# A nanobody's CDR3 against YukD

The starting design is a 126-residue nanobody that meets YukD from Acetatifactor through its CDR3 loop. The structures and binding effects described here all come from computation, and none has been measured.

Target: MAANKAIITLNLVSMGISHDLEVPLDISANELCAALFQRYMPDRDSDVQQYYLKSERPIALLRGERTLREYGLRDGSVINITR

Starting nanobody: QVQLQESGGGLVQAGGSLRLSCAASGNSISTYDVGWYRQAPGKERELVASITSGGSTNYADSVKGRFTISRDNAKNTVYLQMNSLKPEDTAVYYCAAGPPSLSDLPFGIYLRPKYWGQGTQVTVSS

Predicted structure:
């Protein structure tokens, strides 16, 4: 049946870096954003820069309380951190 | 690019010991974090032990005190010493290596190692 987790590719477009992540599908898009932005954008300072997660397979803007499963993320999905 | 090859698996009686080796080729893994993972039938793959490029180790609670991970950078090899084996340790064991990682992201997110071995079967009989 559907897995609780997926292996997805994270692209850090501004840095030209790509990592594979194992993500729980039942966390929200907001939780994924918080984890990734804290880890990869720690110097965004107190003036929060607006960063976005944009997925591929399927194409979506990941935000809000919808879960990654509800967005349809799965093994082989791609997410990009963009401004 | 890096290729990883596990060895040392096999059949062993409960209470026994095995030493797994993960030999790397193609490039040095001395700057990489390396982990041993296992997957039992019908279960998800789990991290068993990891060692950073700097030599710091971490272990799953189920194996602490029984398993020891080590690295020998001169031989480009990582080892898993498994003592006091139990039937629940039965699994395919995989070696994996990736860029140095701050791998414990919140909410159960993990950076996945880029390079994986083919796995070696460990079977512990009672």
């Amino acid at each position: 049946m559907a897995a609780n987790k997926a292996i997805i590719t994270l692209n850090l477009v501004s840095m030209g870096i790509s990592h594979d992540l194992e993500v729980p599908l039942d966390i929200s898009a907001n939780e994924l954003c918080a984890a990734l932005f804290q880890r990869y954008m720690p110097d965004r300072d107190s003036d929060v820069q607006q960063y976005y997660l944009k997925s591929e397979r399927p194409i979506a803007l990941l935000r809000g309380e919808r879960t990654l499963r509800e967005y349809g993320l799965r093994d082989g999905s791609v997410i990009n951190i963009t401004r | 690019q890096v290729q990883l090859q596990e060895s040392g698996g096999g059949l062993v009686q409960a209470g026994g010991s095995l030493r797994l080796s993960c030999a790397a080729s193609g490039n040095s893994i001395s700057t990489y974090d390396v982990g041993w993972y296992r997957q039992a039938p019908g279960k998800e793959r789990e991290l068993v032990a990891s060692i950073t490029s700097g030599g710091s180790t971490n272990y799953a609670d189920s194996v602490k005190g029984r398993f020891t991970i080590s690295r020998d950078n001169a031989k480009n090899t990582v080892y898993l010493q498994m003592n006091s084996l139990k039937p629940e340790d039965t699994a395919v064991y995989y070696c994996a290596a990736g860029p140095p990682s701050l791998s414990d992201l919140p909410f159960g997110i993990y950076l996945r190692p880029k390079y994986w071995g083919q796995g070696t079967q460990v079977t512990v009989s009672s």

Numbering runs sequentially along each chain. The target residues discussed are numbered 40 or lower, and all higher numbers belong to the binder.

Binder Leu105, Pro106 and Phe107 lie along a target helix: Leu105 against Arg39, Pro106 against Ala35, and Phe107 across Glu31, Ala35 and the neighbouring loop residue Ile27. Binder Ile109 sits among target Val23, Ile27 and Leu32. The CDR3 then follows a target strand, with Tyr110 and Arg112 making backbone hydrogen bonds to Glu22 and Asp20, and Leu111 resting on His19 and Leu21.

## The nonpolar surface between helix and strand

The first step, Ile109Asp, is expected to reduce affinity. Isoleucine fills a hydrophobic patch formed by target Val23, Ile27 and Leu32, and with aspartate the complex cannot be modelled reliably. The likely cost is stripping water from a carboxylate that has no polar partner there.

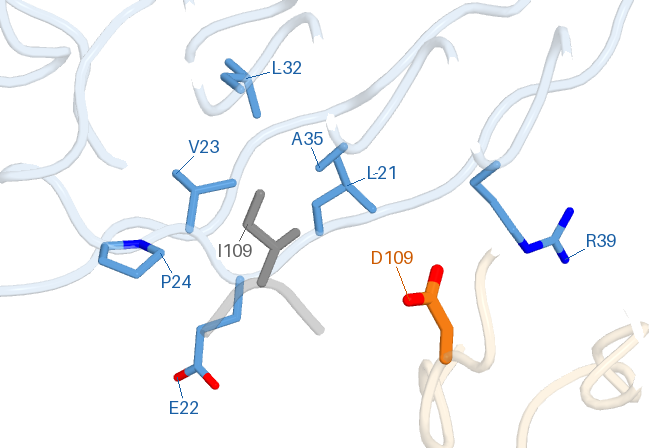
Ile109Asp laid onto the earlier design's pose near target Val23 and Leu32, with the old side chain gray, the new one orange and target residues blue. These views use one predicted model apiece and draw its polar contacts as dashes; the discussion ignores those that don't recur across predictions.

Leu105Trp + Pro106Trp + Phe107Asn is also predicted to lower affinity. These positions supply the contacts along the helix from Glu31 to Arg39, and no dependable pose emerges once all are replaced. The blame cannot be divided among them.

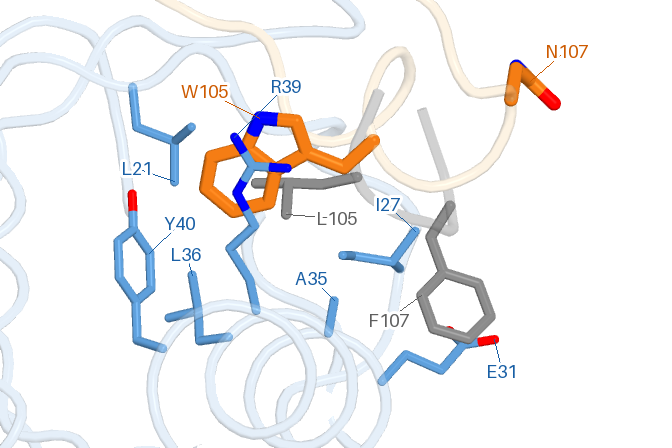
Leu105Trp and Phe107Asn with target Ile27, Glu31, Ala35 and Arg39.

For Leu102Ala + Phe107Gly + Leu111Phe, the expectation is reduced affinity. Leu102 has no lasting contact to lose, but glycine removes the ring lying on target Ile27, Glu31 and Ala35, while phenylalanine adds bulk over His19 and Leu21. Either might hurt, though the pose is too uncertain to say.

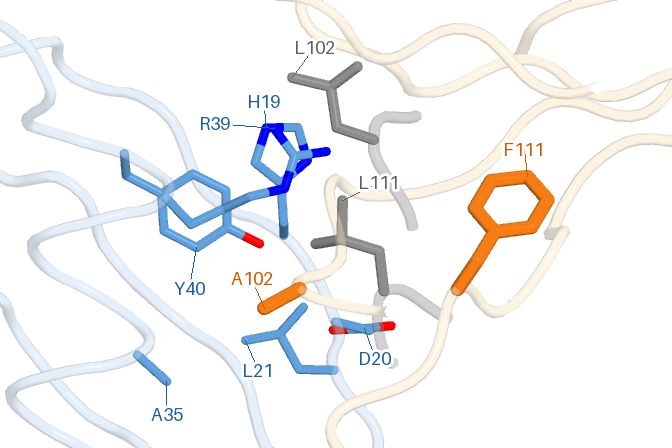
Leu111Phe and Leu102Ala with target His19, Leu21, Arg39 and Tyr40.

## The strand edge and its flanks

Leu111Val is expected to enhance affinity and becomes the running best. Valine touches the same target residues, His19 and Leu21, so the contacts do not explain the gain. Plausibly, a compact, β-branched side chain suits a segment that pairs with a strand.

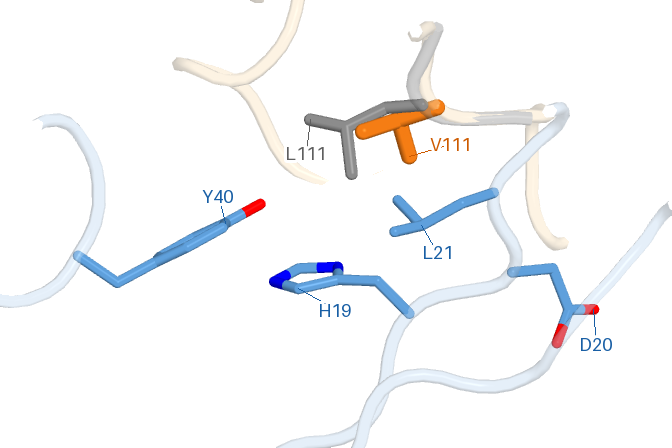
Leu111Val beside target His19, Asp20 and Leu21.

Ser101Arg + Val111Phe is expected to reduce affinity, so Val111 stays. In the running best, the Ser101 backbone hydrogen-bonds to target Arg39 and Val111 covers His19 and Leu21. The variant's placement is unresolved. Repulsion between the arginines and crowding by the phenylalanine are both possible.

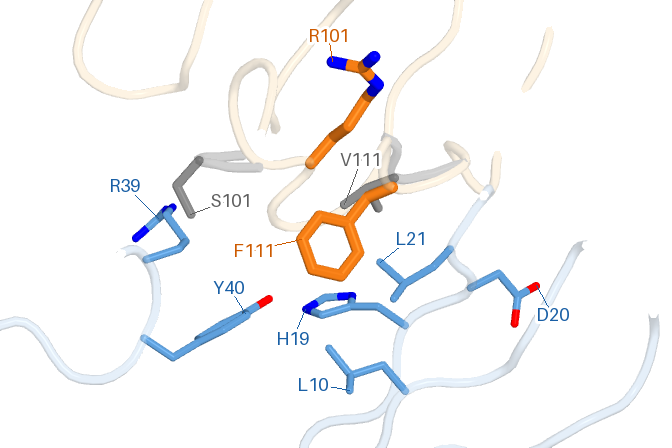
Val111Phe and Ser101Arg with target His19, Leu21 and Arg39.

With Phe107His + Tyr110Lys, predicted affinity rises, and both mutations carry forward. Histidine keeps target Ile27 and Glu31 but leaves Ala35. Lysine preserves the backbone bond to Glu22 while giving up tyrosine's other contacts with it. Elsewhere, the backbones of binder Ser103 and Asp104 gain hydrogen bonds to Arg39. The benefit may therefore lie in how the loop settles, and neither mutation can claim it alone.

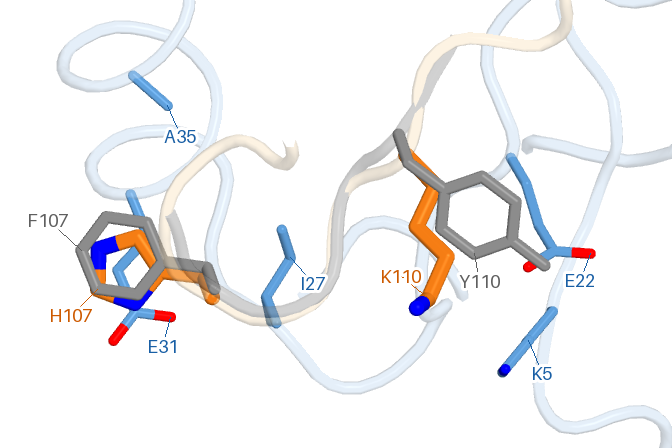
Phe107His and Tyr110Lys with target Lys5, Glu22, Ile27 and Glu31.

Asp104Asn + Arg112Ile is expected to enhance affinity further, giving a new running best. Asparagine retains the backbone bond to target Arg39. Isoleucine keeps the contacts with Ile7 and Asp20, including the backbone bond, and adds Leu21 and Glu22. Broader coverage of the strand is an attractive explanation, although the mutations are not tested separately.

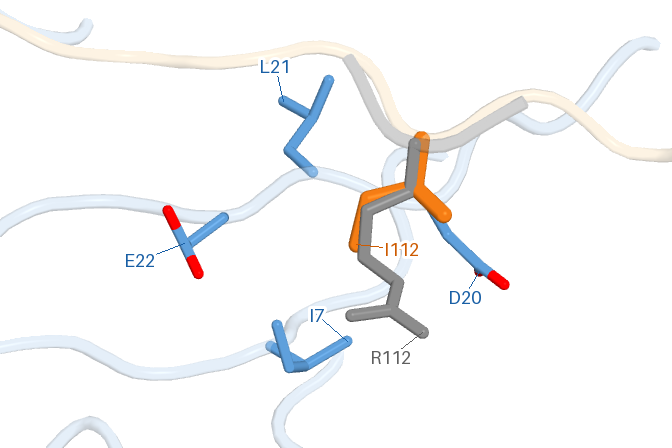
Arg112Ile against target Ile7, Asp20, Leu21 and Glu22.

## Around Arg39 and Glu22

Pro106Val is expected to reduce affinity sharply. Valine still touches target Ala35, but binder Ser101 leaves Arg39, and Ser103 and Asn104 lose their backbone bonds to it. A new one from Pro100 apparently does not compensate. Proline's ring probably matters because it restrains the backbone and holds this turn in shape.

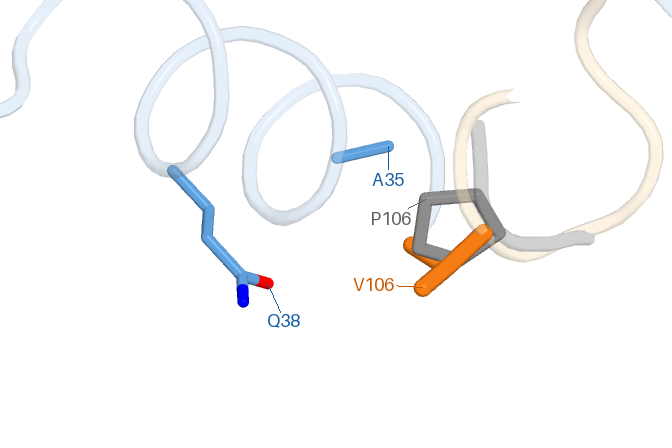
Pro106Val beside target Ala35 and Gln38.

A large drop in affinity is predicted for Leu105Trp + Val111Asp. Tryptophan extends from target Arg39 to Leu21, Ala35, Leu36 and Tyr40, while aspartate trades nonpolar contact with Leu21 for a hydrogen bond to His19. Meanwhile, binder Ser101 and Ser103 lose contacts with Arg39, and Ile109 leaves Leu32. The indole may displace the loop, or the carboxylate may sit poorly by Leu21.

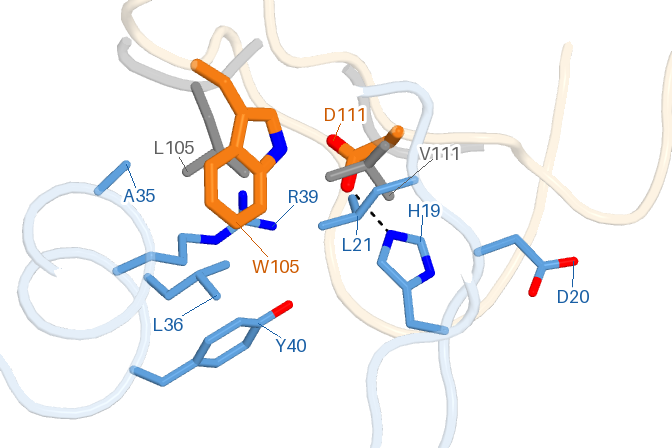
Leu105Trp and Val111Asp with target His19, Leu21, Leu36, Arg39 and Tyr40.

Lys110Arg + Ile112Leu should, by prediction, reduce affinity substantially. Locally it looks harmless: arginine adds a salt bridge to target Glu22, though it remains near the like-charged Lys5, and leucine keeps all of isoleucine's partners. Farther away, Ser101 loses contact with Arg39 and Asn104 loses its backbone bond there, which may outweigh the new ion pair.

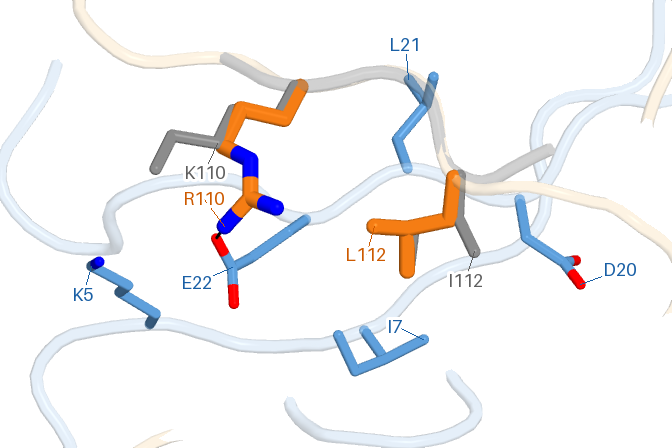
Ile112Leu and Lys110Arg with target Lys5, Ile7, Asp20 and Glu22.

Leu105Arg + Lys110Arg is likewise expected to reduce affinity greatly. The Glu22 salt bridge appears again, but Arg105 makes no stable contact where leucine lay against target Arg39, perhaps through charge repulsion. The loop rearranges: Leu102 reaches Arg39 and Tyr40, Ser101 swaps its packing for a backbone bond to Arg39, and the bonds from Ser103 and Asn104 disappear.

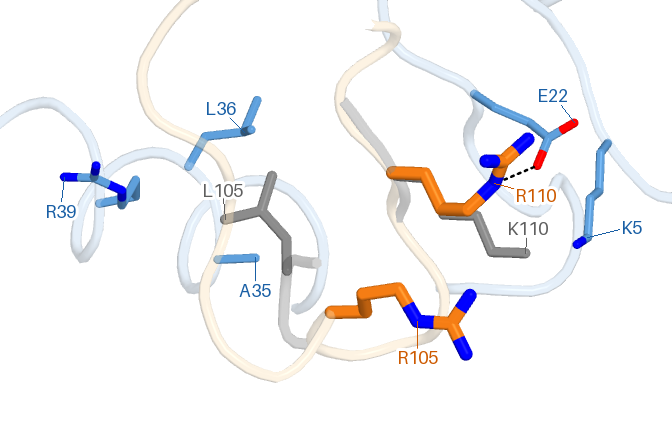
Lys110Arg and Leu105Arg with target Lys5, Glu22 and Arg39.

Gly108Phe brings a steep fall in expected affinity. Glycine only grazes target Glu22 and Pro24, whereas the ring lies against Pro24 and Ile27. Binder Leu102 also gains Arg39 and Asn104 gains Gln38, yet the Arg39 contacts of Ser101, Ser103 and Asn104 are lost. The loop may need glycine's small size or backbone freedom here.

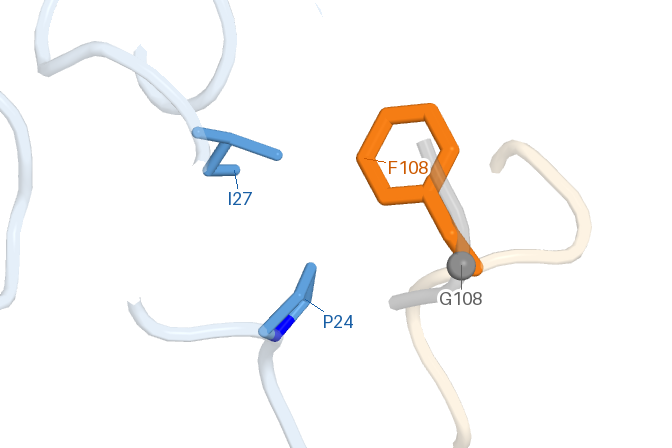
Gly108Phe next to target Pro24 and Ile27.

## The helix face and the adjoining hydrophobic patch

Ser101Tyr + Ser103Glu + Ile109Val is expected to enhance affinity and takes over as the running best. Tyrosine keeps the contact with target Arg39. Glutamate keeps the backbone bond to it, although serine's additional hydrogen bond goes. Valine holds Leu21 and Val23 but releases Ile27 and Leu32, and binder Leu105 gains Ala35. An aromatic ring and a nearby negative charge could both suit an arginine, though no salt bridge is seen.

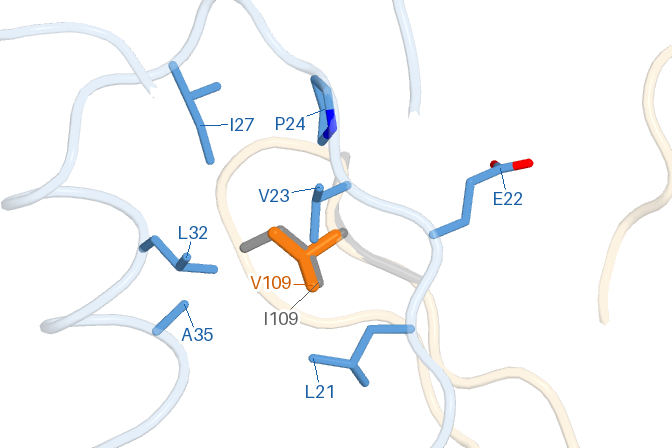
Ile109Val among target Leu21, Val23, Ile27 and Leu32.

Predicted affinity falls markedly with Asn104Glu + His107Tyr + Val111Ile. Tyr107 and Ile111 keep their predecessors' partners, but Glu104 loses its hold on target Arg39, as does the Glu103 backbone, while Pro100 gains a bond there. Binder Leu105 also leaves Ala35, and Val109 leaves Leu21. The loop seems to shift, with no single mutation clearly responsible.

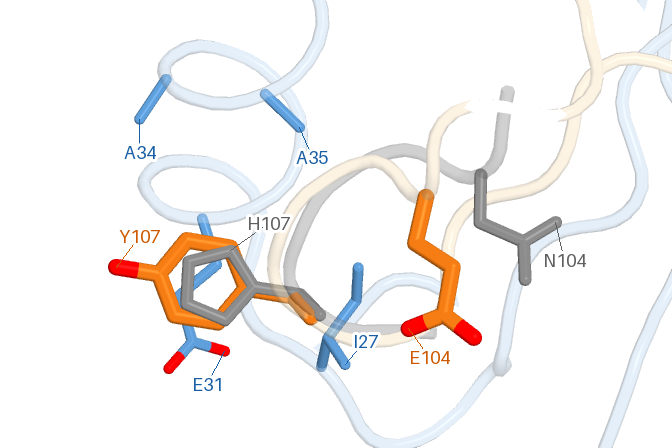
His107Tyr and Asn104Glu with target Ile27, Glu31 and Ala35.

Pro100Leu + Gly108Glu + Val109Pro is expected to reduce affinity severely. Pro100 and Gly108 only skim the target, while Val109 rests on Leu21 and Val23. The variant has no trustworthy pose. Removing a proline and a glycine while inserting another proline probably changes which shapes the loop can adopt.

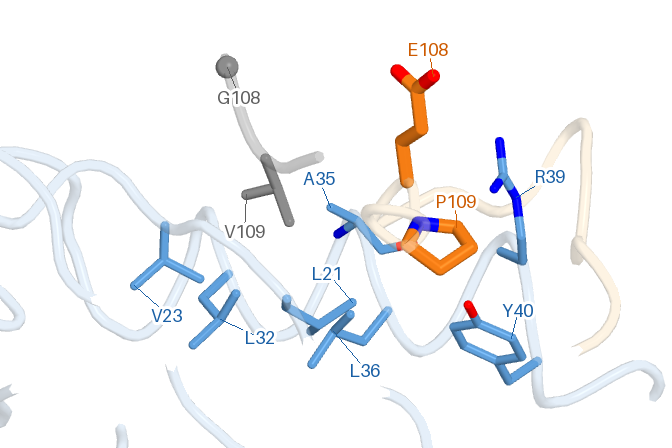
Val109Pro and Gly108Glu laid onto the earlier design's pose, with target Leu21, Val23 and Leu32.

Val109Ile is expected to leave affinity essentially unchanged, and the running best keeps valine. Isoleucine regains target Ile27 and Leu32, but Leu105 loses Ala35 and the binder's framework Glu44 loses a salt bridge to target Lys5. This reversal suggests that the earlier gain owed more to Tyr101, Glu103 or both than to Val109.

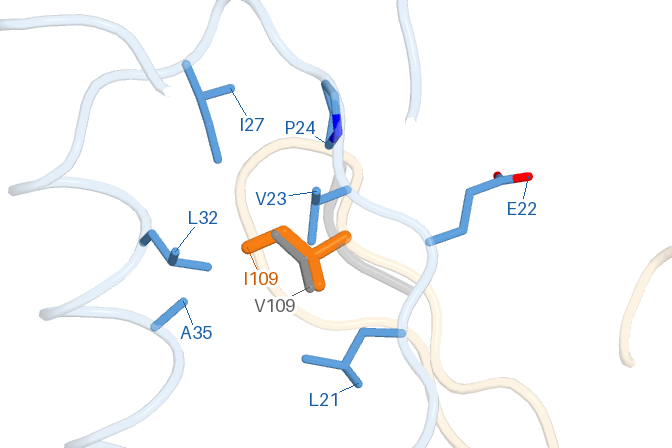
Val109Ile among target Leu21, Val23, Ile27 and Leu32.

Tyr101Ile + Leu102Phe + Ile112Leu is expected to reduce affinity considerably. Ile101 loses tyrosine's contact with target Arg39, Phe102 finds no steady partner, and Leu112 matches isoleucine's contacts. Glu103 gains a salt bridge to Arg39, Val109 reaches Leu32 and Val111 reaches His19. However, Leu105 leaves Ala35 and the backbone bonds from Glu103 and Asn104 to Arg39 vanish, which may be the greater cost.

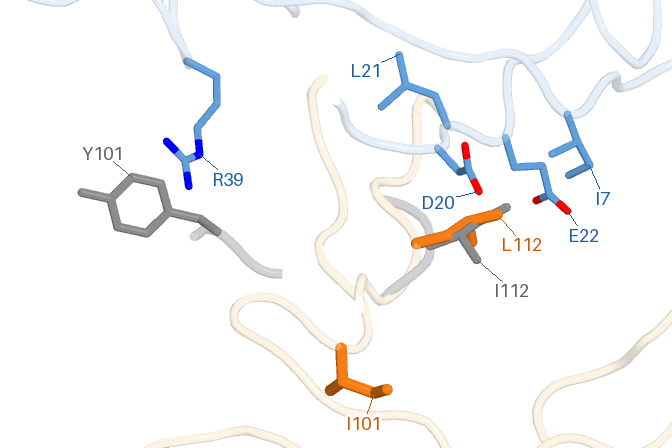
Ile112Leu and Tyr101Ile with target Ile7, Asp20, Glu22 and Arg39.

## The complete interface

The best design overall carries Ser101Tyr + Ser103Glu + Asp104Asn + Phe107His + Ile109Val + Tyr110Lys + Leu111Val + Arg112Ile. Its interface is modelled with confidence, and its expected affinity is far above that of the start.

Final nanobody: QVQLQESGGGLVQAGGSLRLSCAASGNSISTYDVGWYRQAPGKERELVASITSGGSTNYADSVKGRFTISRDNAKNTVYLQMNSLKPEDTAVYYCAAGPPYLENLPHGVKVIPKYWGQGTQVTVSS

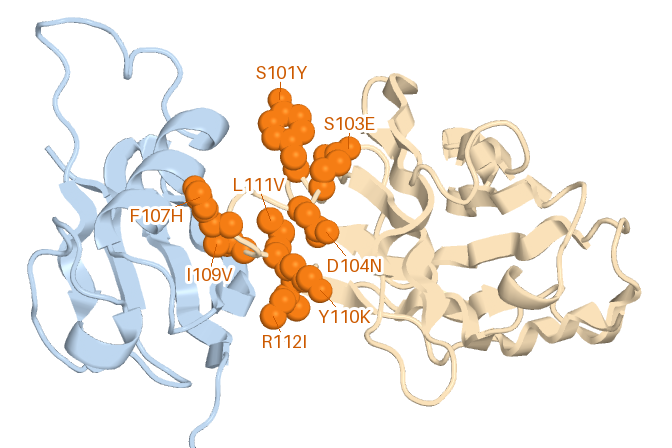
The whole final complex, with the target pale blue, the binder pale orange and side chains that differ from the start as orange spheres.

The predictions favor a loop that holds both the target's strand and its helix. On the strand, binder positions 110 and 112 pair through their backbones with Glu22 and Asp20. The favored side chains are lysine at 110, a small hydrophobic valine at 111 over Leu21, and isoleucine at 112 reaching Ile7. Position 109 takes valine or isoleucine against Leu21 and Val23, whereas aspartate is disfavored.

On the helix, the predictions favor backbone hydrogen bonds from Glu103 and Asn104 to target Arg39, flanked by the aromatic Tyr101 and aliphatic Leu105. His107 covers Ile27 and Glu31, while Pro106 and Gly108 appear to maintain the loop's shape and are best retained.

Bulk or charge at 105 and 111, arginine at 110 and leucine at 112 appear only in poorer designs, though always alongside other mutations. Above all, the predictions argue against gaining a salt bridge or a larger nonpolar contact at the expense of the backbone bonds to Arg39.